Designing a minibinder for a Devosia PTS sugar transporter subunit

The target is PTS sugar transporter subunit IIA from Devosia.

Target sequence: MNITDLIGPADVYLNVELGNKKEVLRFLSDRVSEKCRSQSSECRNALAAREKLGSTAIGAGIAFPHAQLDGLDRALAIFVRPAHPVPYAAADEGPVDLILMLLSPSGATREHLDGLSSFARALRSQGVVQKLREAQTEDDVIAALQDRT

Starting binder: MEKEFKEKIKELIKKYLPKYKEYIEEISEIIFAFFMIAGLYYSGKSEKEGVKKAILNFLKEILGSYYDPEEAAKLAKKIIKELQ

Every structure and every effect on binding described here is a computational prediction, not a measurement.

The first candidate makes the substitutions Y23Q and M36Q. The binder's Tyr23, in a loop, rests against the target's Thr109, Arg110 and Leu113, while Met36, in helix 2, lies against the target's Arg124. The variant's predicted binding falls far short of the starting design's. It has no reliable pose on the target, so its new contacts are unknown. Replacing two largely nonpolar side chains with glutamine may remove needed packing, but their effects cannot be separated.

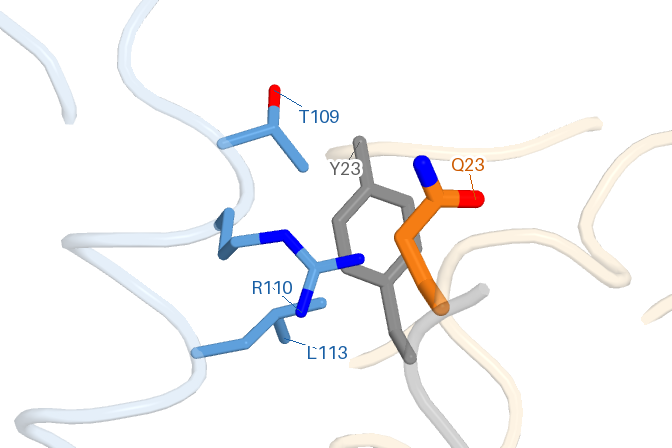
Y23Q beside the target's Thr109, Arg110 and Leu113, with the old side chain gray, the new one orange and target residues blue. Each close-up shows one of several predicted models, with close polar atoms joined by dashes; the text counts only contacts that most of the models share.

Next come I30S and F34Y, both in helix 2. Ile30 touches the target's Leu116 and Ser117, and Phe34 touches its Ile58. For this variant, predicted binding deteriorates sharply, and the placement on the target is uncertain. Serine shrinks a hydrophobic contact and tyrosine adds a hydroxyl beside a nonpolar patch, so either could be costly.

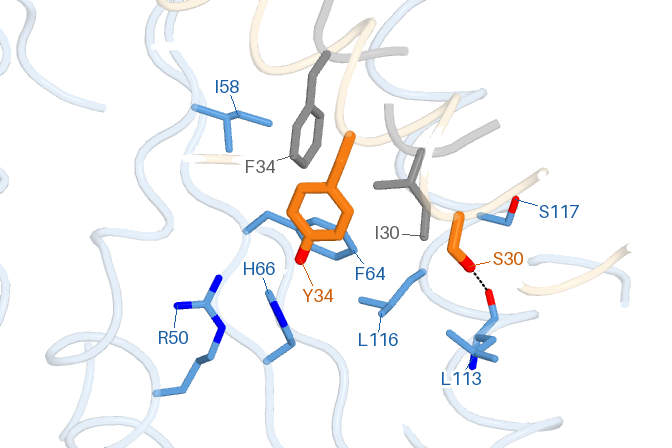
I30S and F34Y amid target residues including Ile58, Phe64, Leu116 and Ser117.

E22K and E29Q alter two acidic binder residues. Glu22, in a loop, forms a salt bridge and a backbone hydrogen bond with the target's Arg110. Glu29, in helix 2, lies against the target's Ser117 and Arg121 and pairs with its Arg124. Owing to these substitutions, the complex is expected to weaken. The backbone bond and the packing survive, but both salt bridges vanish, suggesting that charge matters at one site or both.

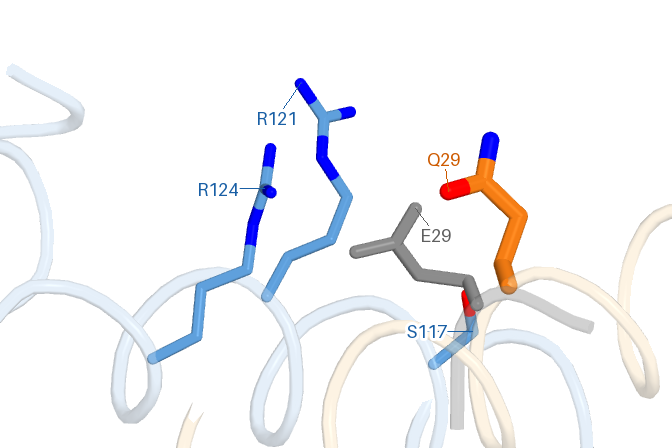
E29Q near the target's Ser117, Arg121 and Arg124.

Another candidate combines S43G, in a loop, with I79F, in helix 4. Neither original residue touches the target consistently. The pair leaves the design a stronger predicted binder, and it becomes the best design so far. The new residues make no steady contact either, so the interface offers no explanation. Glycine might ease a turn, or phenylalanine might improve the binder's internal packing.

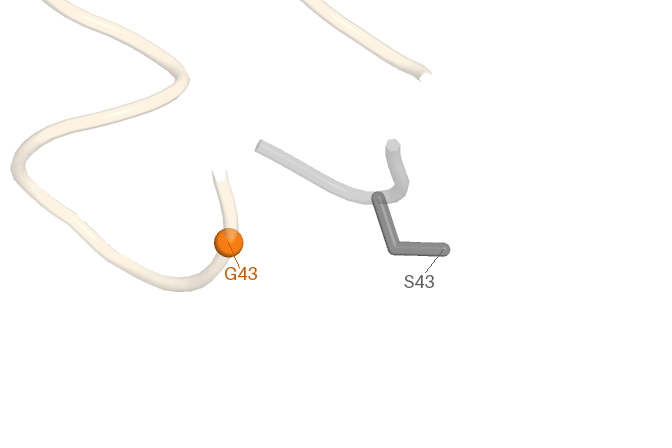
S43G, with the old binder overlaid on the new pose and no target residue close enough to draw.

On this new background come Y23K and E26N. Tyr23 covers the target's Thr109, Arg110 and Leu113. Glu26, in helix 2, forms a salt bridge with the same arginine and touches the target's Leu113 and like-charged Asp114. The combination appears highly detrimental to predicted binding, and no dependable pose emerges. Losing an aromatic ring and an acid while adding a positive charge plausibly makes a poor match for the target's Arg110.

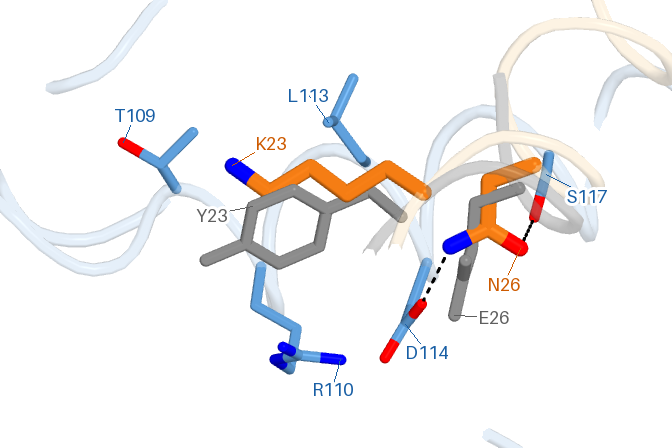
E26N and Y23K by the target's Thr109, Arg110, Leu113 and Asp114.

E2T changes a helix 1 residue with no steady target contact, and the accompanying Y42F changes a loop residue that touches the target's Gly59. As for this pair, the modelled binder ends up binding about as well as before, and neither substitution is kept. Phe42 reaches the target's Gly59 and Ala60, and the binder's Tyr41 picks up the target's Val129. The hydroxyl at position 42 seems dispensable.

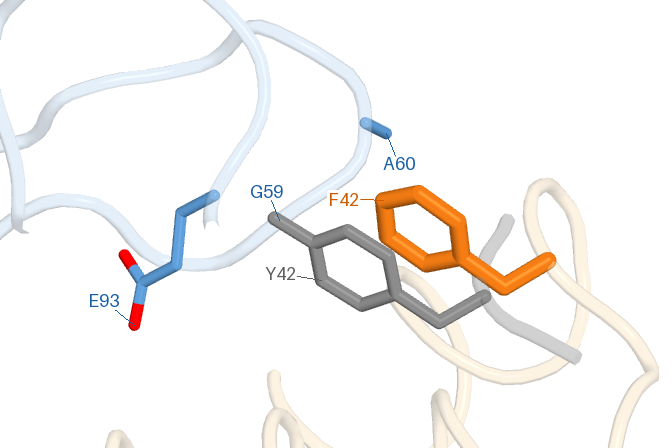
Y42F near the target's Gly59, Ala60 and Glu93.

E26S and A33W both fall in helix 2, where Glu26 pairs with the target's Arg110 and little Ala33 fits against its Ala120 and Arg124. In the prediction, this variant's binding underperforms the best design so far. Ser26 trades the salt bridge for a hydrogen bond to the target's Asp114. Trp33 extends to the target's Ile58, Phe64 and Leu123, but the binder's Phe34 loses Phe64 and its Ile37 loses Leu123 and Arg124. The large ring may simply displace neighbors that already fit well.

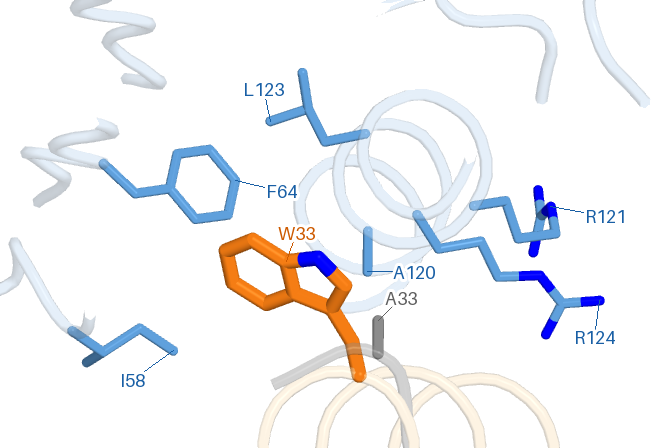
A33W among the target's Ile58, Phe64, Ala120, Leu123 and Arg124.

In helix 3, F58Y and I62D change binder residues near the target's Leu113, which Phe58 leans on and Ile62 only grazes. For this variant, predicted binding declines steeply. Asp62 gains a salt bridge to the target's Arg50 and a hydrogen bond to its His66, but Tyr58 makes only glancing contact. The binder's Tyr42, Lys60 and Glu61 each lose an interaction too. Attractive polar bonds probably cannot repay the disturbance of hydrophobic packing here.

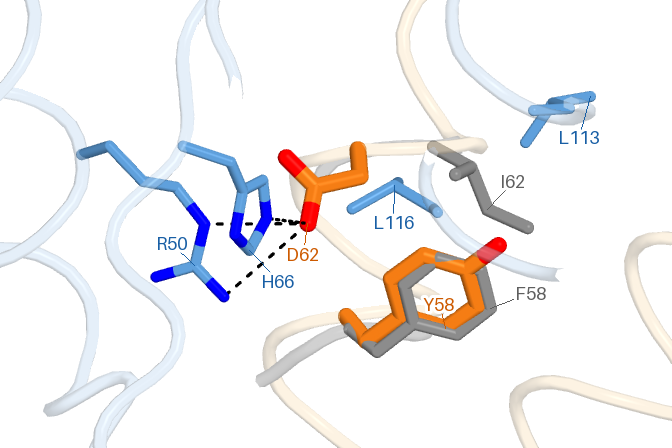
F58Y and I62D with the target's Arg50, His66, Leu113 and Leu116.

Y23E and F58I replace two binder rings that share the target's Leu113, with Tyr23 also touching the target's Thr109 and Arg110. With these substitutions, the modelled complex weakens drastically and has no trustworthy pose. Glutamate might have suited the nearby arginine, yet it fares like glutamine and lysine. This suggests that position 23 needs its ring, although each replacement comes with a second substitution.

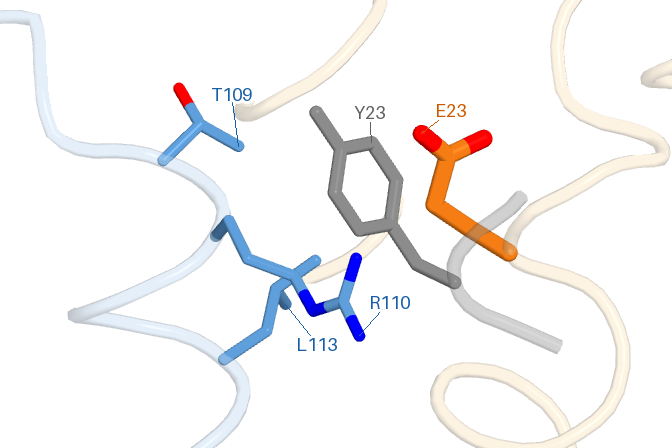
Y23E beside the target's Thr109, Arg110 and Leu113.

V51A and I55V trim two helix 3 side chains that lack steady target contacts. They leave the design a stronger binder by prediction, and both join the best design so far. The new residues also stay off the interface, but the binder's Glu26 now reaches the target's Ser117, and Tyr42 reaches its Ala60. Smaller side chains may let the helices settle a little differently.

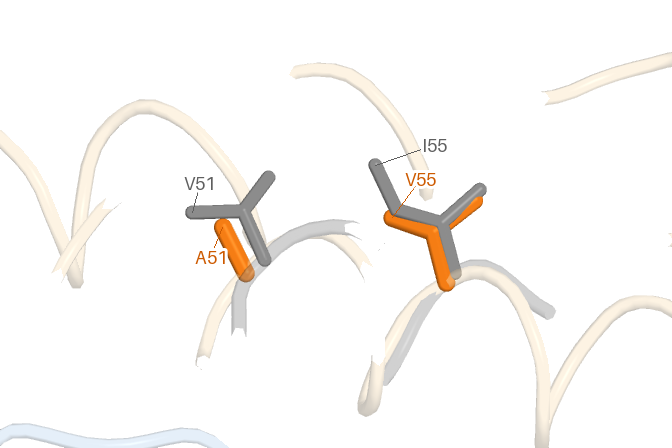
V51A and I55V, with no target residue close enough to draw.

The next candidate carries E26Q and I27P in helix 2. Glu26 pairs with the target's Arg110 and touches its Leu113 and Ser117, while Ile27 also rests on Leu113. These substitutions appear severely detrimental to computed binding, with no convincing pose. Proline is a natural suspect, since it lacks the backbone NH for helical hydrogen bonding, but the lost charge may contribute.

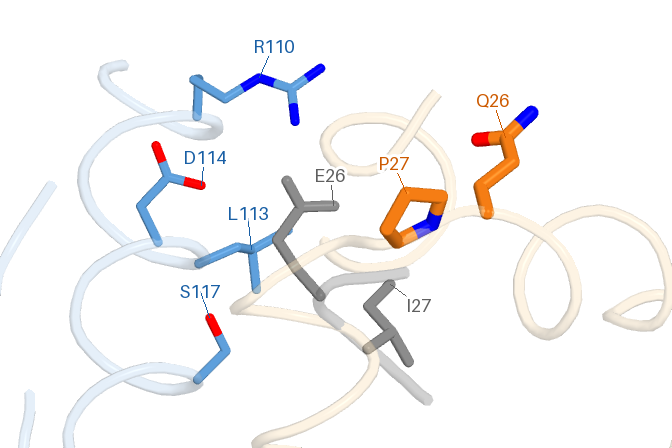
E26Q and I27P, overlaid on the earlier design's pose, near the target's Arg110, Leu113, Asp114 and Ser117.

E26L again replaces the acid facing the target's Arg110, this time alongside F32E, where the binder's Phe32 lies against the target's Arg124. Here the binder is predicted to end up binding about as well as before, so the pair is set aside. Leu26 touches the target's Leu113 and Asp114, and Glu32 forms a salt bridge with its Arg124, while the binder's Glu22 loses its bridge to Arg110. Glu26 is thus replaceable in this setting, perhaps because gains offset losses.

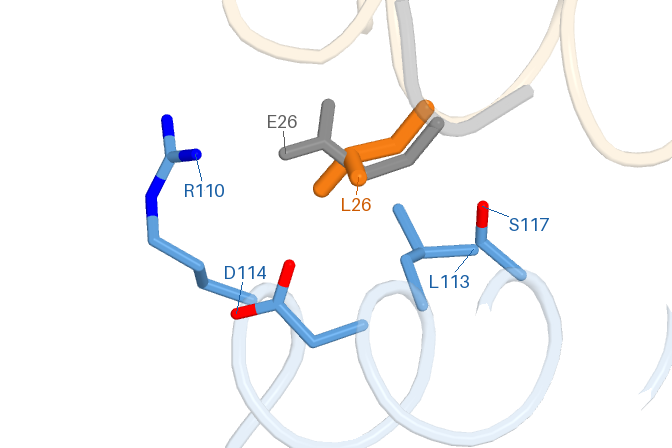
E26L by the target's Arg110, Leu113, Asp114 and Ser117.

E29R and I37M also lie in helix 2. Glu29 touches the target's Ser117 and Arg121 and pairs with its Arg124, and Ile37 nestles against its Leu123 and Arg124. This variant's modelled binding trails the best design so far by a wide margin. Met37 reaches further, to the target's Ile58 and Ile62, but Arg29 merely brushes Ser117, and the binder's Glu26 and Ala33 lose contacts. Repulsion between Arg29 and the target's arginines is a likely cause, though methionine is not cleared.

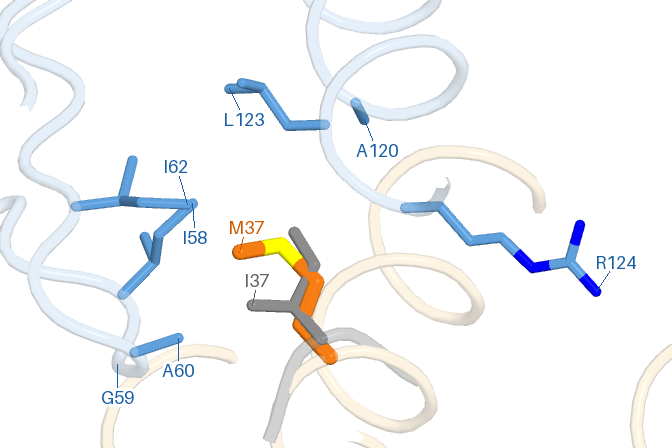
I37M among the target's Ile58, Ile62, Leu123 and Arg124.

F34W and E61W introduce two tryptophans. Phe34 sits on the target's Ile58 and Phe64. Glu61, in helix 3, lies against the target's Arg50, Leu53 and His66, with a salt bridge to the arginine and a hydrogen bond to the histidine. For this variant, binding probably deteriorates. Trp34 keeps the same partners, and Trp61 adds the target's His112 but gives up both polar bonds. Extra bulk seems a poor exchange for them.

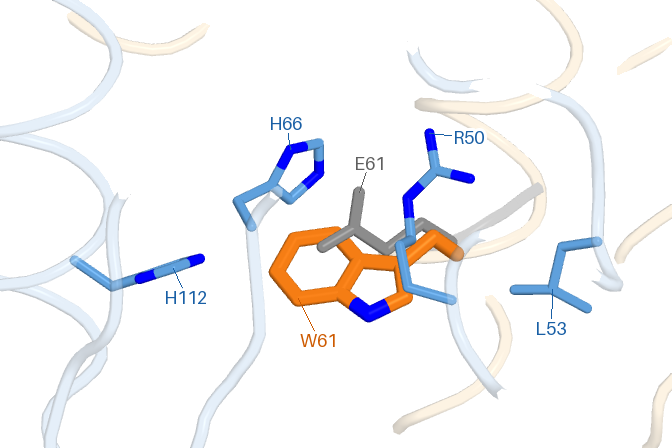
E61W with the target's Arg50, Leu53, His66 and His112.

E29K reverses the charge facing the target's Arg121 and Arg124, while K53Y replaces a helix 3 lysine that pairs with the target's Glu93. Owing to the two substitutions, the predicted complex weakens greatly. Both salt bridges disappear, Lys29 sits near the like-charged Arg121, and Tyr53 only skims the target. Although position 29 is never changed alone, the pattern is consistent: the variant with neutral glutamine is worse, and those with positive charges are much worse.

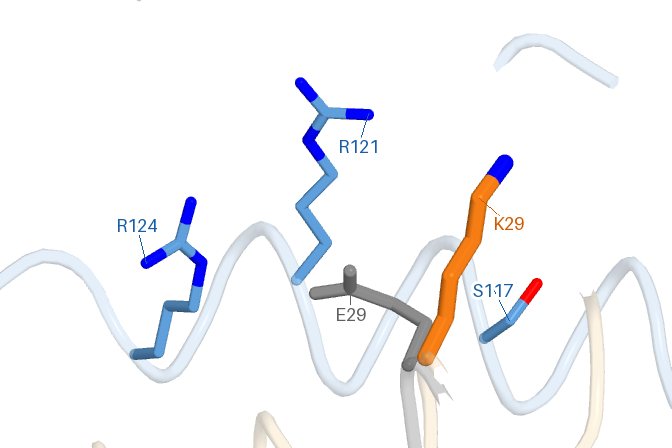
E29K near the target's Ser117, Arg121 and Arg124.

Y41F and L56F come next. The binder's Tyr41, in a loop, touches the target's Ala60, Gln126 and Val129, whereas Leu56, in helix 3, has no steady target contact. The pair leaves the design a stronger binder in the model, and both are carried forward. Neither phenylalanine touches the target consistently. The binder's Ile37 gains the target's Ile58, while Glu26 loses Ser117 and Tyr42 loses Ala60. These contacts do not readily explain the gain, which may arise within the binder.

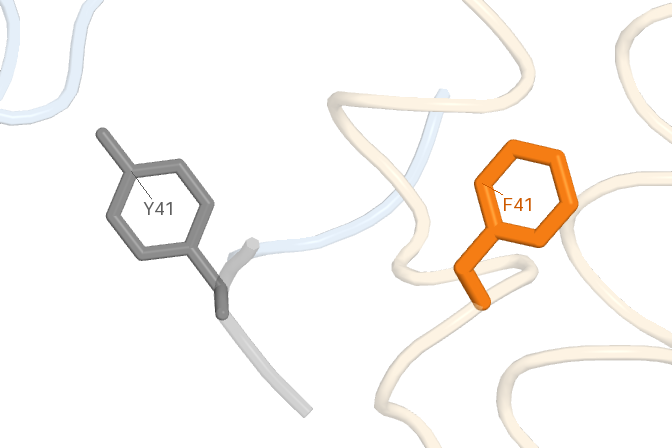
Y41F, with the old binder overlaid on the new pose and no target residue close enough to draw.

I27Q and E61K change the binder's Ile27, which rests on the target's Leu113, and Glu61, which bonds to the target's Arg50 and His66. Together they appear very detrimental to predicted binding, and the pose becomes unreliable. Glutamine makes a hydrophobic contact polar, and lysine would bring a positive charge up to an arginine. Either could account for the loss.

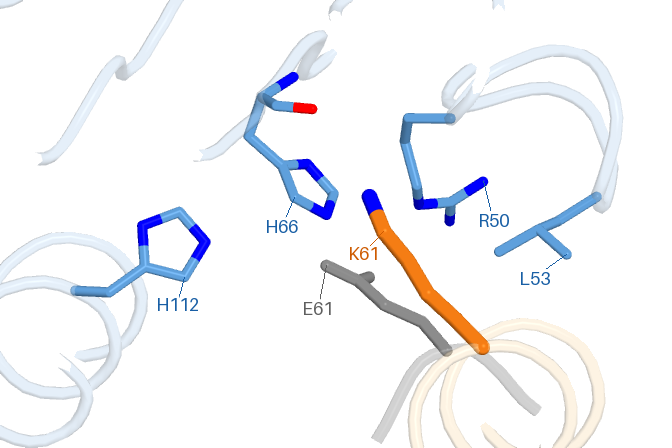
E61K, overlaid on the earlier design's pose, near the target's Arg50, Leu53, His66 and His112.

E22I is paired with K60Y. Glu22 holds the target's Arg110 through a salt bridge and a backbone hydrogen bond, and Lys60, in helix 3, hydrogen-bonds to the backbone of the target's Leu53. As for these substitutions, the binder is expected to bind about as well as before, and they are not adopted. Ile22 keeps the backbone bond, which needs no particular side chain, and Tyr60 lies against Leu53. The Glu22 salt bridge seems optional, hinting that the earlier loss with E22K and E29Q stems from position 29 or from the added positive charge.

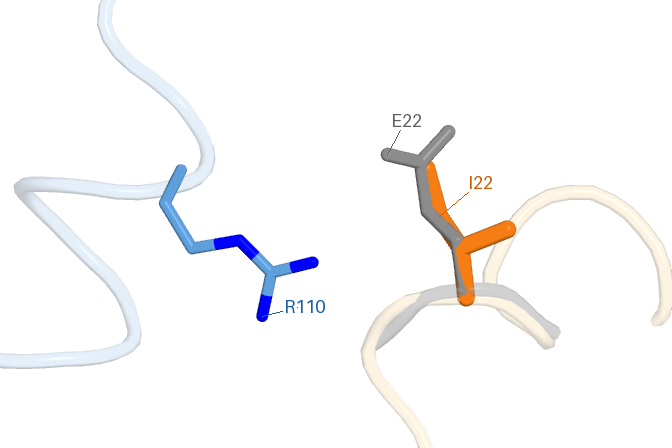
E22I beside the target's Arg110.

The best design overall carries Y41F, S43G, V51A, I55V, L56F and I79F. Its predicted binding is far better than the starting design's, and its interface is modelled with confidence.

Final binder: MEKEFKEKIKELIKKYLPKYKEYIEEISEIIFAFFMIAGLFYGGKSEKEGAKKAVFNFLKEILGSYYDPEEAAKLAKKFIKELQ

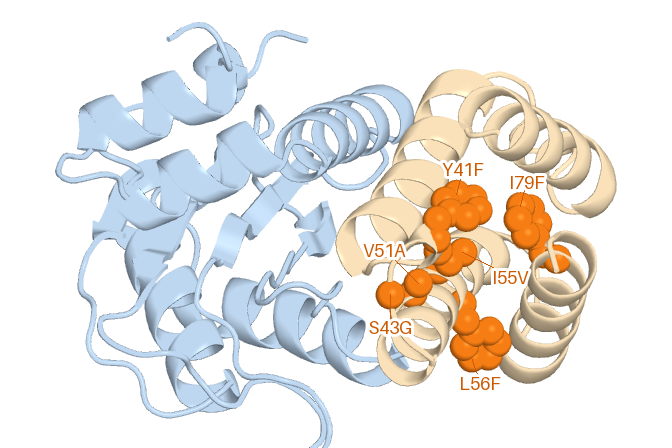
The final complex, with the target pale blue, the binder pale orange and the side chains that differ from the start as orange spheres.

The predictions favor a binder that covers this target's nonpolar surface and meets the surrounding arginines with acids. Because substitutions come in pairs, the needs of single positions remain inferences. The binder's Tyr23 and Ile27 cover the target's Leu113, Ile30 meets its Leu116, and Phe34 and Ile37 together cover its Ile58, Phe64 and Leu123. These positions seem to want aromatic or aliphatic side chains, as do the binder's Phe58 and Ile62, while position 33 seems best kept small against the target's Ala120.

Among charges, the predictions most favor Glu29, facing the target's Arg121 and Arg124, and Glu61, facing its Arg50 and His66. Binder positions 22, 26, 32 and 60 are more forgiving in the right combinations. The things to avoid are positive charges beside the target's arginines, polar replacements in the hydrophobic patch, proline in helix 2 and bulk that crowds neighbors. All the retained substitutions end up without steady target contacts, so the predictions favor preserving the interface residues and adjusting the structure that supports them.